Scientist: The target is an exonuclease from the TACK group: MSEVIPVIHNVFSVEIVKQFAKICYGLGFKTVVVSKPSGAAAQAGVPEAQKLALKKGKALVVLSELGDVVEIFRPSLFIFITPKKYAKELFDAERVASEAQRGTVAIVFGGSEPGVSAKEMELGVPMHINVEDDLGPLGFAAIVLHSVAKSLEEKLIMVK

The starting minibinder is: GKEEYYKLAKRILAFALDITFNSGYPFSVLLILPIADSGKLPVVNIAVLNDEDLDLEEFKEYVYEKLEEYGIDPDDVNLVFELEDEDDDDV

This is the structural model for those sequences.
Amino acid sequence: MSEVIPVIHNVFSVEIVKQFAKICYGLGFKTVVVSKPSGAAAQAGVPEAQKLALKKGKALVVLSELGDVVEIFRPSLFIFITPKKYAKELFDAERVASEAQRGTVAIVFGGSEPGVSAKEMELGVPMHINVEDDLGPLGFAAIVLHSVAKSLEEKLIMVK
Amino acid sequence: GKEEYYKLAKRILAFALDITFNSGYPFSVLLILPIADSGKLPVVNIAVLNDEDLDLEEFKEYVYEKLEEYGIDPDDVNLVFELEDEDDDDV
């Protein structure tokens, strides 16, 4: 089975956490990670995201630091979605779907401020979607995760 | 140290995902991992839909049986059970 773990990192907005979870669960992802939530995101956003997870029979994981993703999920591919100027590699949803057939792929979206630091990105691979501007975590998540969900669906049909 | 913490955290994650996806019970699990070496325990918050037919003691017994199956010492994890209202805020 495919295993793609969406991650939102360094978030302090209740609404961003809630909407990120809504996007992920709505697109069929089973496990959502909230990494290093702060303030209202931790106190109210996470509980609201858990209510969404309950209604859909899904899982929610909260981590204190981004390195915990490596330690407990051991992703074979660890991707950071960034504006074009911060990444050499173009994001490839087909590659993600292929890797997810035999391992765990984690895809990180930074909160609007602060986001993922340059040092944190050394844990994996920055990738862009050929967009110069920062679309924010929800914009990037909707575009990236929709393409991944579609690619996973196509591979399930072909593998049956 | 950190190595032992991550070994525990991985077992707790496996337990949490198992009860979420394989139990057949209408609930969801929130796993919260504190900073390694903080002295704080991992938290497993188990949200259960509050309805009139819920047998909370049977549900808790199932959860503790699963915890034992994964070899997790109950003193090494903070299990929290929360009842959620049927009414939701997604209107």
């Amino acid at each position: 089975m495919s295993e793609v773990i969406p991650v939102i990192h360094n978030v302090f907005s209740v609404e961003i956490v809630k909407q990120f979870a809504k996007i992920c669960y709505g697109l069929g992802f089973k496990t959502v990670v909230v990494s290093k939530p702060s303030g209202a995101a931790a106190q109210a956003g996470v509980p609201e995201a858990q209510k969404l997870a309950l209604k859909k029979g899904k899982a929610l994981v909260v981590l204190s630091e981004l390195g915990d993703v490596v330690e407990i999920f051991r992703p074979s591919l660890f991707i950071f979605i960034t504006p074009k100027k911060y990444a050499k590699e173009l994001f490839d949803a087909e590659r993600v779907a292929s890797e997810a057939q035999r391992g765990t792929v984690a895809i990180v979206f930074g909160g609007s401020e602060p986001g993922v630091s340059a040092k944190e990105m050394e844990l994996g691979v920055p990738m862009h979607i050929n967009v110069e501007d920062d679309l924010g975590p929800l914009g990037f998540a909707a575009i990236v995760l929709h393409s991944v969900a579609k690619s996973l669906e196509e591979k399930l049909i072909m593998v049956k | 140290g950190k190595e032992e913490y991550y070994k525990l955290a991985k077992r707790i994650l496996a337990f949490a995902l198992d009860i979420t996806f394989n139990s057949g019970y209408p609930f969801s699990v929130l796993l919260i991992l504190p900073i390694a070496d903080s002295g704080k325990l991992p938290v497993v918050n188990i949200a259960v839909l509050n309805d009139e037919d819920l047998d909370l003691e049977e549900f808790k017994e199932y959860v503790y049986e699963k915890l034992e199956e994964y070899g997790i010492d109950p003193d090494d994890v903070n299990l929290v059970f929360e009842l959620e209202d049927e009414d939701d805020d997604d209107v």

Where do they meet?

Colleague: The binder's first strand pairs with the target strand around Leu60 and Val62. Its first helix covers target Ile72 and Phe73, while its sheet faces target Gln50, Lys51 and Leu54. These structures and all outcomes are computational, decided by prediction rather than assay.

Scientist: The first step mutates binder Ile32, against target Val62, and binder Ala47, against target Gln50. With I32E and A47S, would binding suffer?

Colleague: No, it is predicted to hold steady, so the start remains the incumbent, our best so far. The glutamate still meets Val62, and the serine hydrogen-bonds to Gln50.

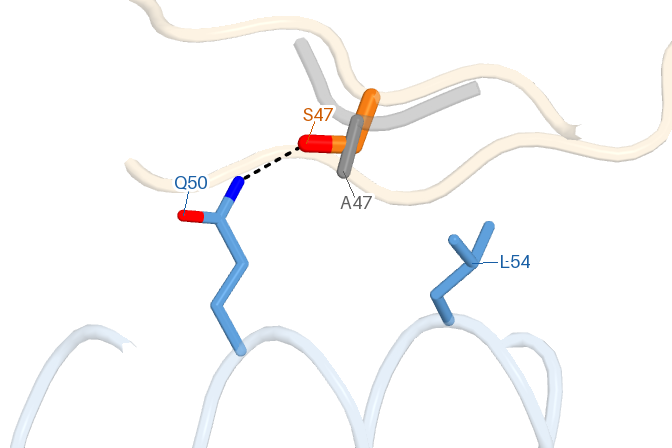
A47S beside target Gln50 and Leu54, with the old side chain gray, the new orange and target residues blue. These views use one predicted model apiece and draw its polar contacts as dashes; the discussion ignores those that don't recur across predictions.

Scientist: Binder Phe21 touches target Lys30, Lys58 and Ala59, and binder Ile32 touches target Val62. How does F21Y with I32Y rank against the incumbent?

Colleague: They look equivalent in prediction. Binder Tyr21 trades two packing partners for hydrogen bonds to target Thr31 and the Lys30 backbone, perhaps an even exchange. Binder Tyr32 keeps its position's contact.

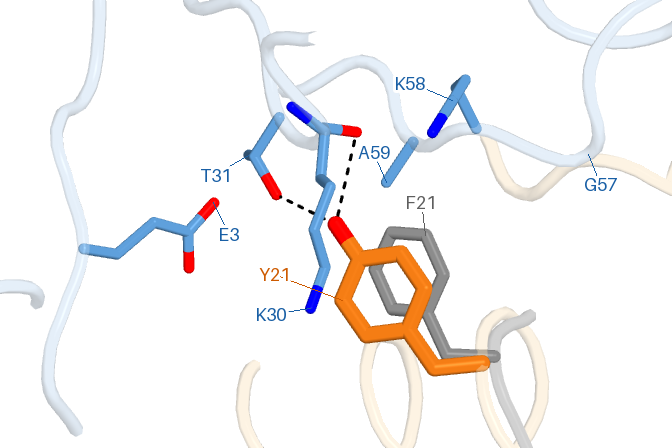
F21Y near target Lys30, Thr31, Lys58 and Ala59.

Scientist: Binder Lys10 and Leu33 both touch target Ile72, the leucine also meeting target Leu63 and pairing with the strand. What is the impact of K10R with L33V?

Colleague: Positive, the predictions suggest, and both carry forward. The arginine hydrogen-bonds to target Glu71's backbone and lies against target Arg74 despite their like charges. The valine loses one backbone bond but keeps its packing. Binder Tyr6 and Ala9 now reach target Ile72, so the helix may sit more snugly.

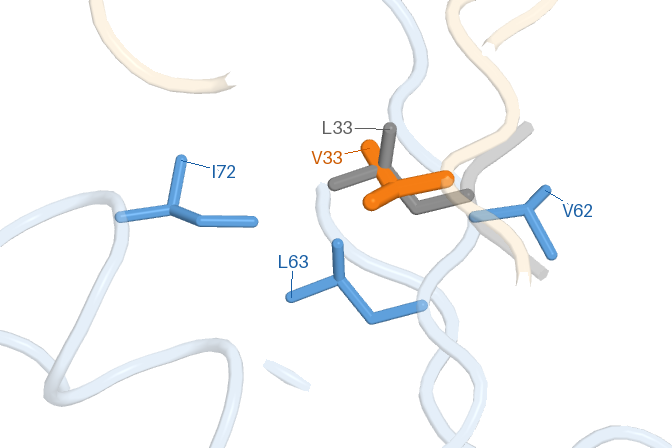
L33V beside target Val62, Leu63 and Ile72.

Scientist: Binder Leu13, in the helix, rests on target Ile72 and Phe73, and binder Leu49 on target Leu54. Is L13F with L49G stronger or weaker?

Colleague: Weaker, as modelled. The phenylalanine adds target Val61, but the glycine nearly loses Leu54. Crowding, lost packing or a floppier second strand could be responsible.

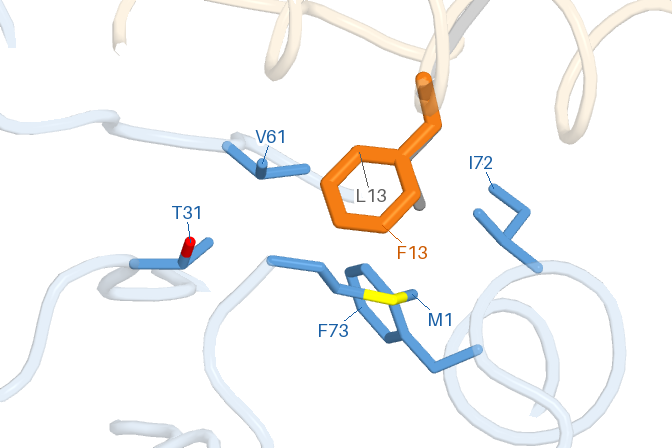
L13F among target Val61, Ile72 and Phe73.

Scientist: Binder Leu31 pairs with the target strand and touches its Val61. If L31V accompanied L13H, over target Ile72 and Phe73, would binding suffer?

Colleague: Yes, predicted binding suffers greatly. The histidine leaves Ile72 and hydrogen-bonds to target Glu3, while the valine keeps the pairing but loses Val61. A polar bond probably cannot replace that hydrophobic packing.

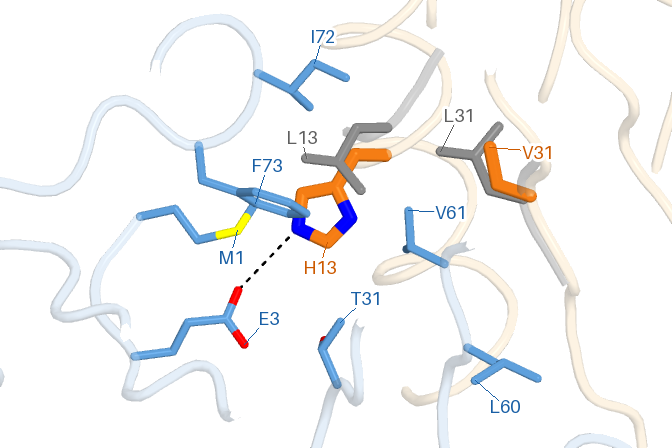
L13H and L31V near target Glu3, Val61, Ile72 and Phe73.

Scientist: Binder Ile35, in a loop, makes a backbone hydrogen bond to target Ser64, and binder Ala47 now only grazes target Gln50 and Leu54. Which binds more strongly, I35P with A47L or the incumbent?

Colleague: The variant is predicted stronger and becomes the incumbent. The proline trades that bond for packing against Ser64. The leucine spreads across target Gln50, Lys51 and Leu54, plausibly filling space alanine leaves empty, though either mutation could contribute.

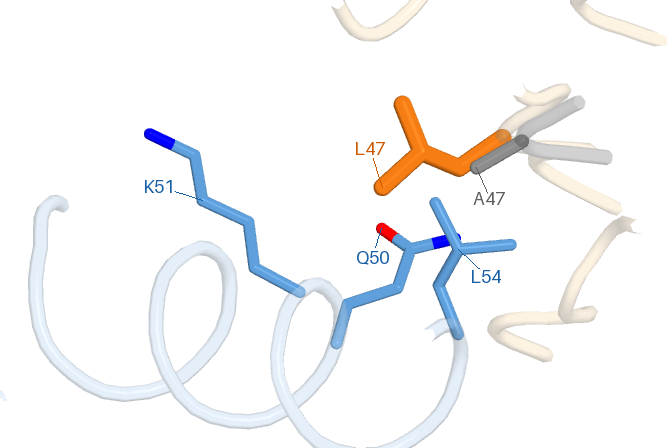
A47L beside target Gln50, Lys51 and Leu54.

Scientist: Binder Leu47 covers that patch, and binder Arg10 meets target Glu71, Ile72 and Arg74. How would you describe the effect of R10V with L47R?

Colleague: Most likely negative, by the prediction. The valine retains only Ile72, and the new arginine loses target Lys51, whose positive charge may repel it.

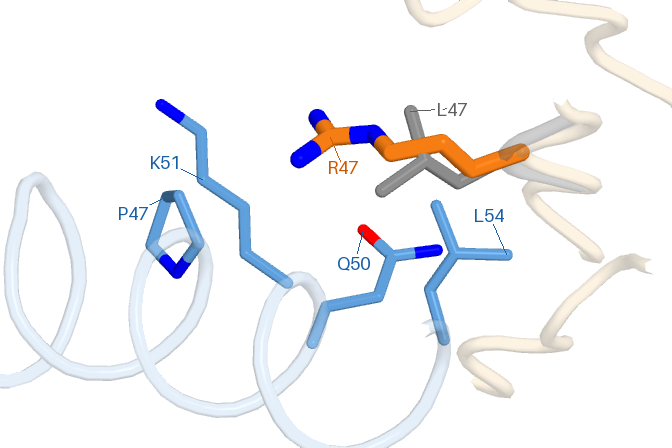
L47R near target Gln50, Lys51 and Leu54.

Scientist: Binder Val33 touches target Leu63 and Ile72, and binder Asp90 forms a salt bridge with target Lys55. Is V33I with D90I stronger or weaker?

Colleague: Neither, it is computed to be about on par. Binder Ile33 preserves valine's contacts, and binder Ile90 replaces the salt bridge with packing, suggesting that bridge is dispensable.

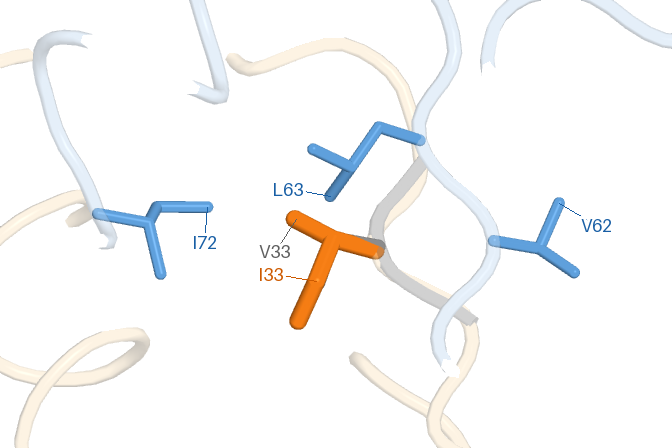
V33I beside target Val62, Leu63 and Ile72.

Scientist: Binder Ala9 and Leu13 share target Ile72. Would A9S with L13F hurt binding?

Colleague: Yes, binding is expected to suffer. Both keep that contact, and the ring adds target Met1, Thr31 and Val61, but binder Tyr6 loses Ile72. That loss accompanies both steps containing L13F, hinting that the bulky ring displaces the helix.

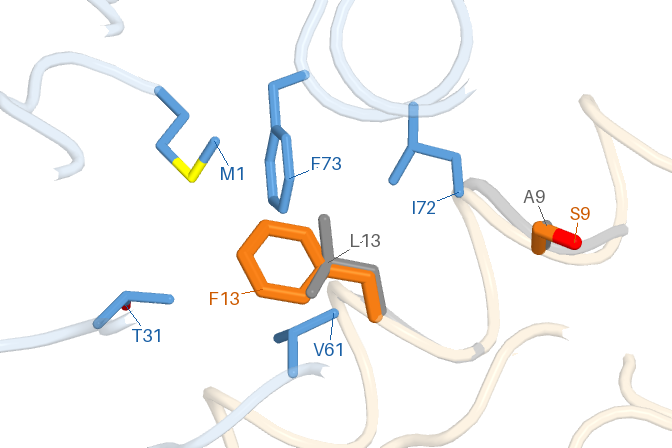
L13F and A9S near target Met1, Thr31, Val61, Ile72 and Phe73.

Scientist: Binder Val29 pairs with target Leu60, and binder Leu49 now just brushes target Leu54. Where does V29L with L49M rank?

Colleague: Level with the incumbent, as modelled. The new leucine adds a backbone bond to target Lys58 and touches target Ala59, while the methionine settles against Leu54. These added contacts don't explain the tie.

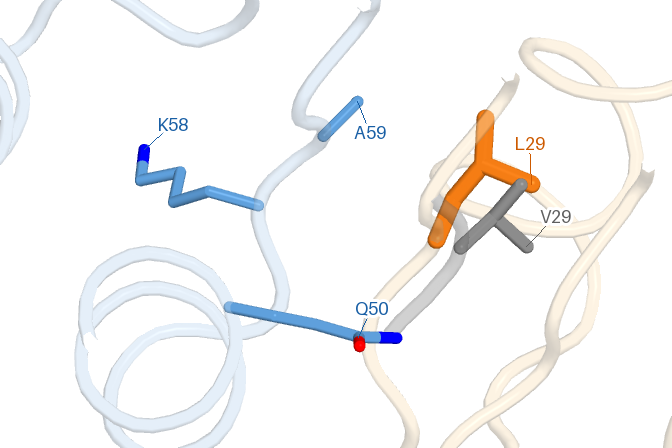
V29L near target Gln50, Lys58 and Ala59.

Scientist: Binder Leu31 sits against target Val61, and binder Asp90 bridges to target Lys55. What impact does L31F with D90S have?

Colleague: Probably negligible, the predictions say. The phenylalanine keeps the strand pairing and Val61 contact, apparently doing leucine's job. The serine scarcely reaches Lys55.

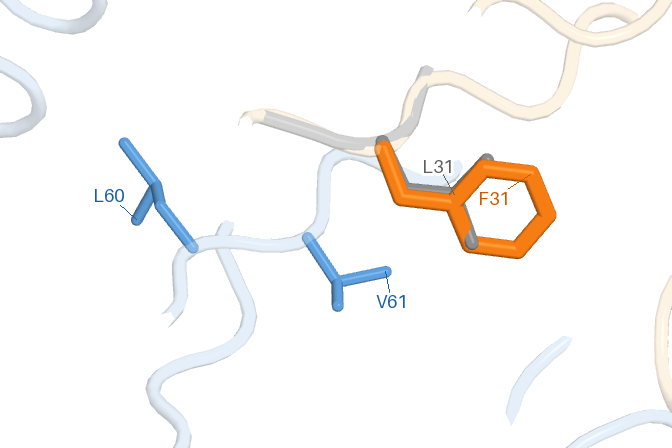
L31F beside target Leu60 and Val61.

Scientist: Binder Tyr6 hydrogen-bonds to target Asp68 and, like binder Arg10, contacts target Glu71 and Ile72. Is Y6N with R10W stronger or weaker?

Colleague: Far weaker in prediction. The asparagine hydrogen-bonds to Glu71 instead, and the tryptophan touches only target Arg74. Both abandon Ile72, which likely loosens the helix's hold.

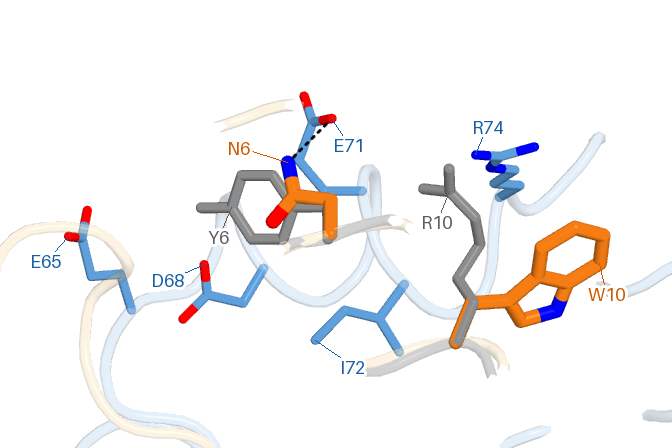
Y6N and R10W near target Asp68, Glu71, Ile72 and Arg74.

Scientist: Binder Phe21 lies on target Lys30, Lys58 and Ala59, and binder Glu84, in the third strand, on target Lys51 and Leu54. Would binding suffer with F21R and E84F?

Colleague: No, modelled binding holds steady. The arginine keeps Lys30, forms a salt bridge with target Glu3 and hydrogen-bonds to target Thr31, perhaps offsetting lost packing. The new phenylalanine keeps the glutamate's partners.

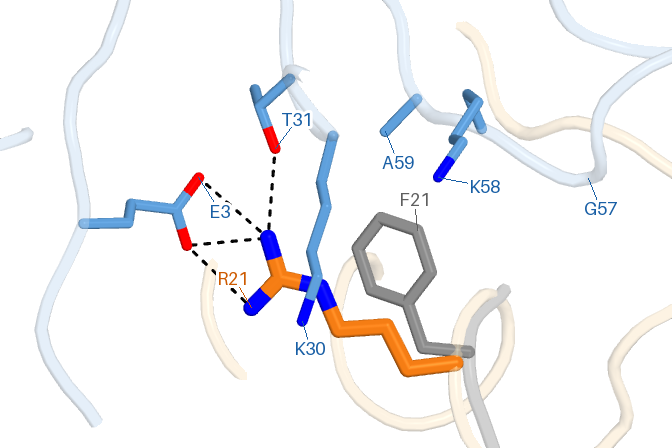
F21R near target Glu3, Lys30, Thr31 and Lys58.

Scientist: Binder Leu49 skims target Leu54, and the binder's terminal Val91 skims target Lys18. Which binds more strongly, L49Y with V91E or the incumbent?

Colleague: Neither, their predictions look equivalent. The tyrosine rests on Leu54, and the glutamate only grazes target Lys55. Both positions seem peripheral.

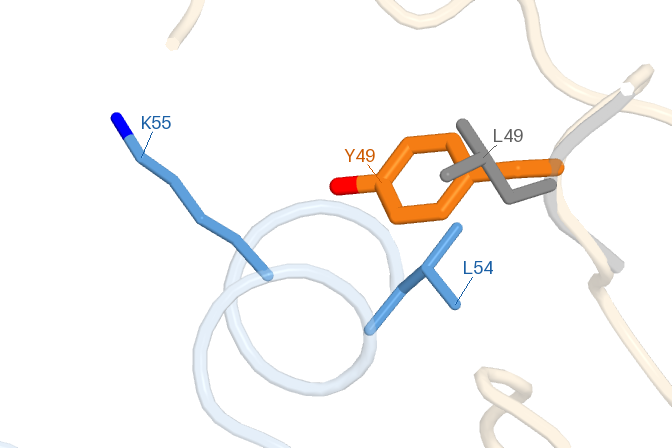
L49Y beside target Leu54 and Lys55.

Scientist: In the binder's sheet, Phe27 hardly reaches target Leu54, and binder Ile46 has no steady target contact. What is the impact of F27S with I46F?

Colleague: Most likely positive, as computed, and both are kept. Neither new residue makes more than glancing contact. However, binder Val29 gains a backbone bond to target Lys58 and packing on target Ala59, and binder Thr20 meets that lysine, although binder Asn45 loses a hydrogen bond to target Gln50. The benefit may be indirect, through how the sheet sits.

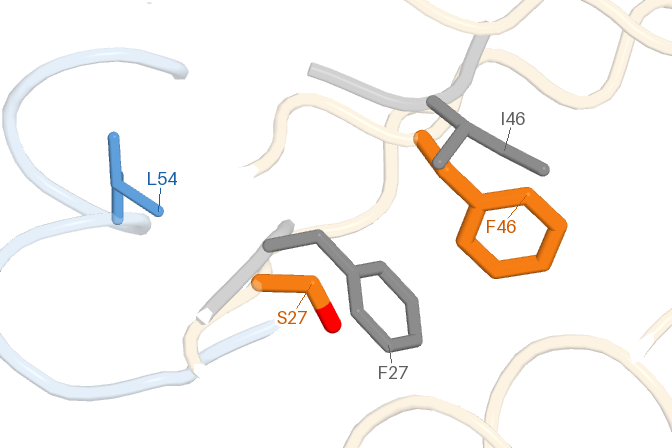
F27S and I46F with target Leu54.

Scientist: Which design is best overall?

Colleague: The one carrying K10R, F27S, L33V, I35P, I46F and A47L. It has a confidently modelled interface and is predicted to bind far better than the start: GKEEYYKLARRILAFALDITFNSGYPSSVLLIVPPADSGKLPVVNFLVLNDEDLDLEEFKEYVYEKLEEYGIDPDDVNLVFELEDEDDDDV

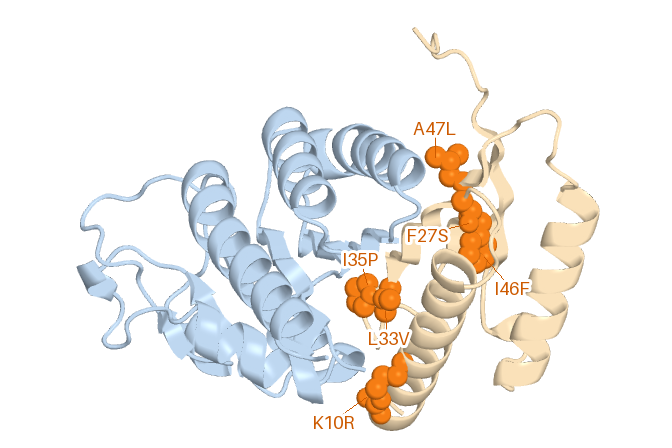
The final complex, with the target pale blue, the binder pale orange and side chains that differ from the start as orange spheres.

Scientist: What does this target want from a binder?

Colleague: The predictions favor backbone pairing through binder positions 29, 31 and 33, with hydrophobic side chains covering target Ala59, Val61, Leu63 and Ile72. On the binder's helix, they favor Tyr6 and Arg10, which combine packing with hydrogen bonds, plus small Ala9 and aliphatic Leu13. On its sheet and adjoining loop, they favor Leu47 with Pro35, and Ser27 with Phe46. Binder positions 21, 32, 84 and 90 tolerate varied chemistry.

Because the mutations come in pairs, individual preferences are inferences. Still, the predictions argue against phenylalanine or histidine at binder position 13, valine at 31, arginine at 47, glycine at 49, and replacements at 6 and 10 that give up their hold on the target helix around Ile72.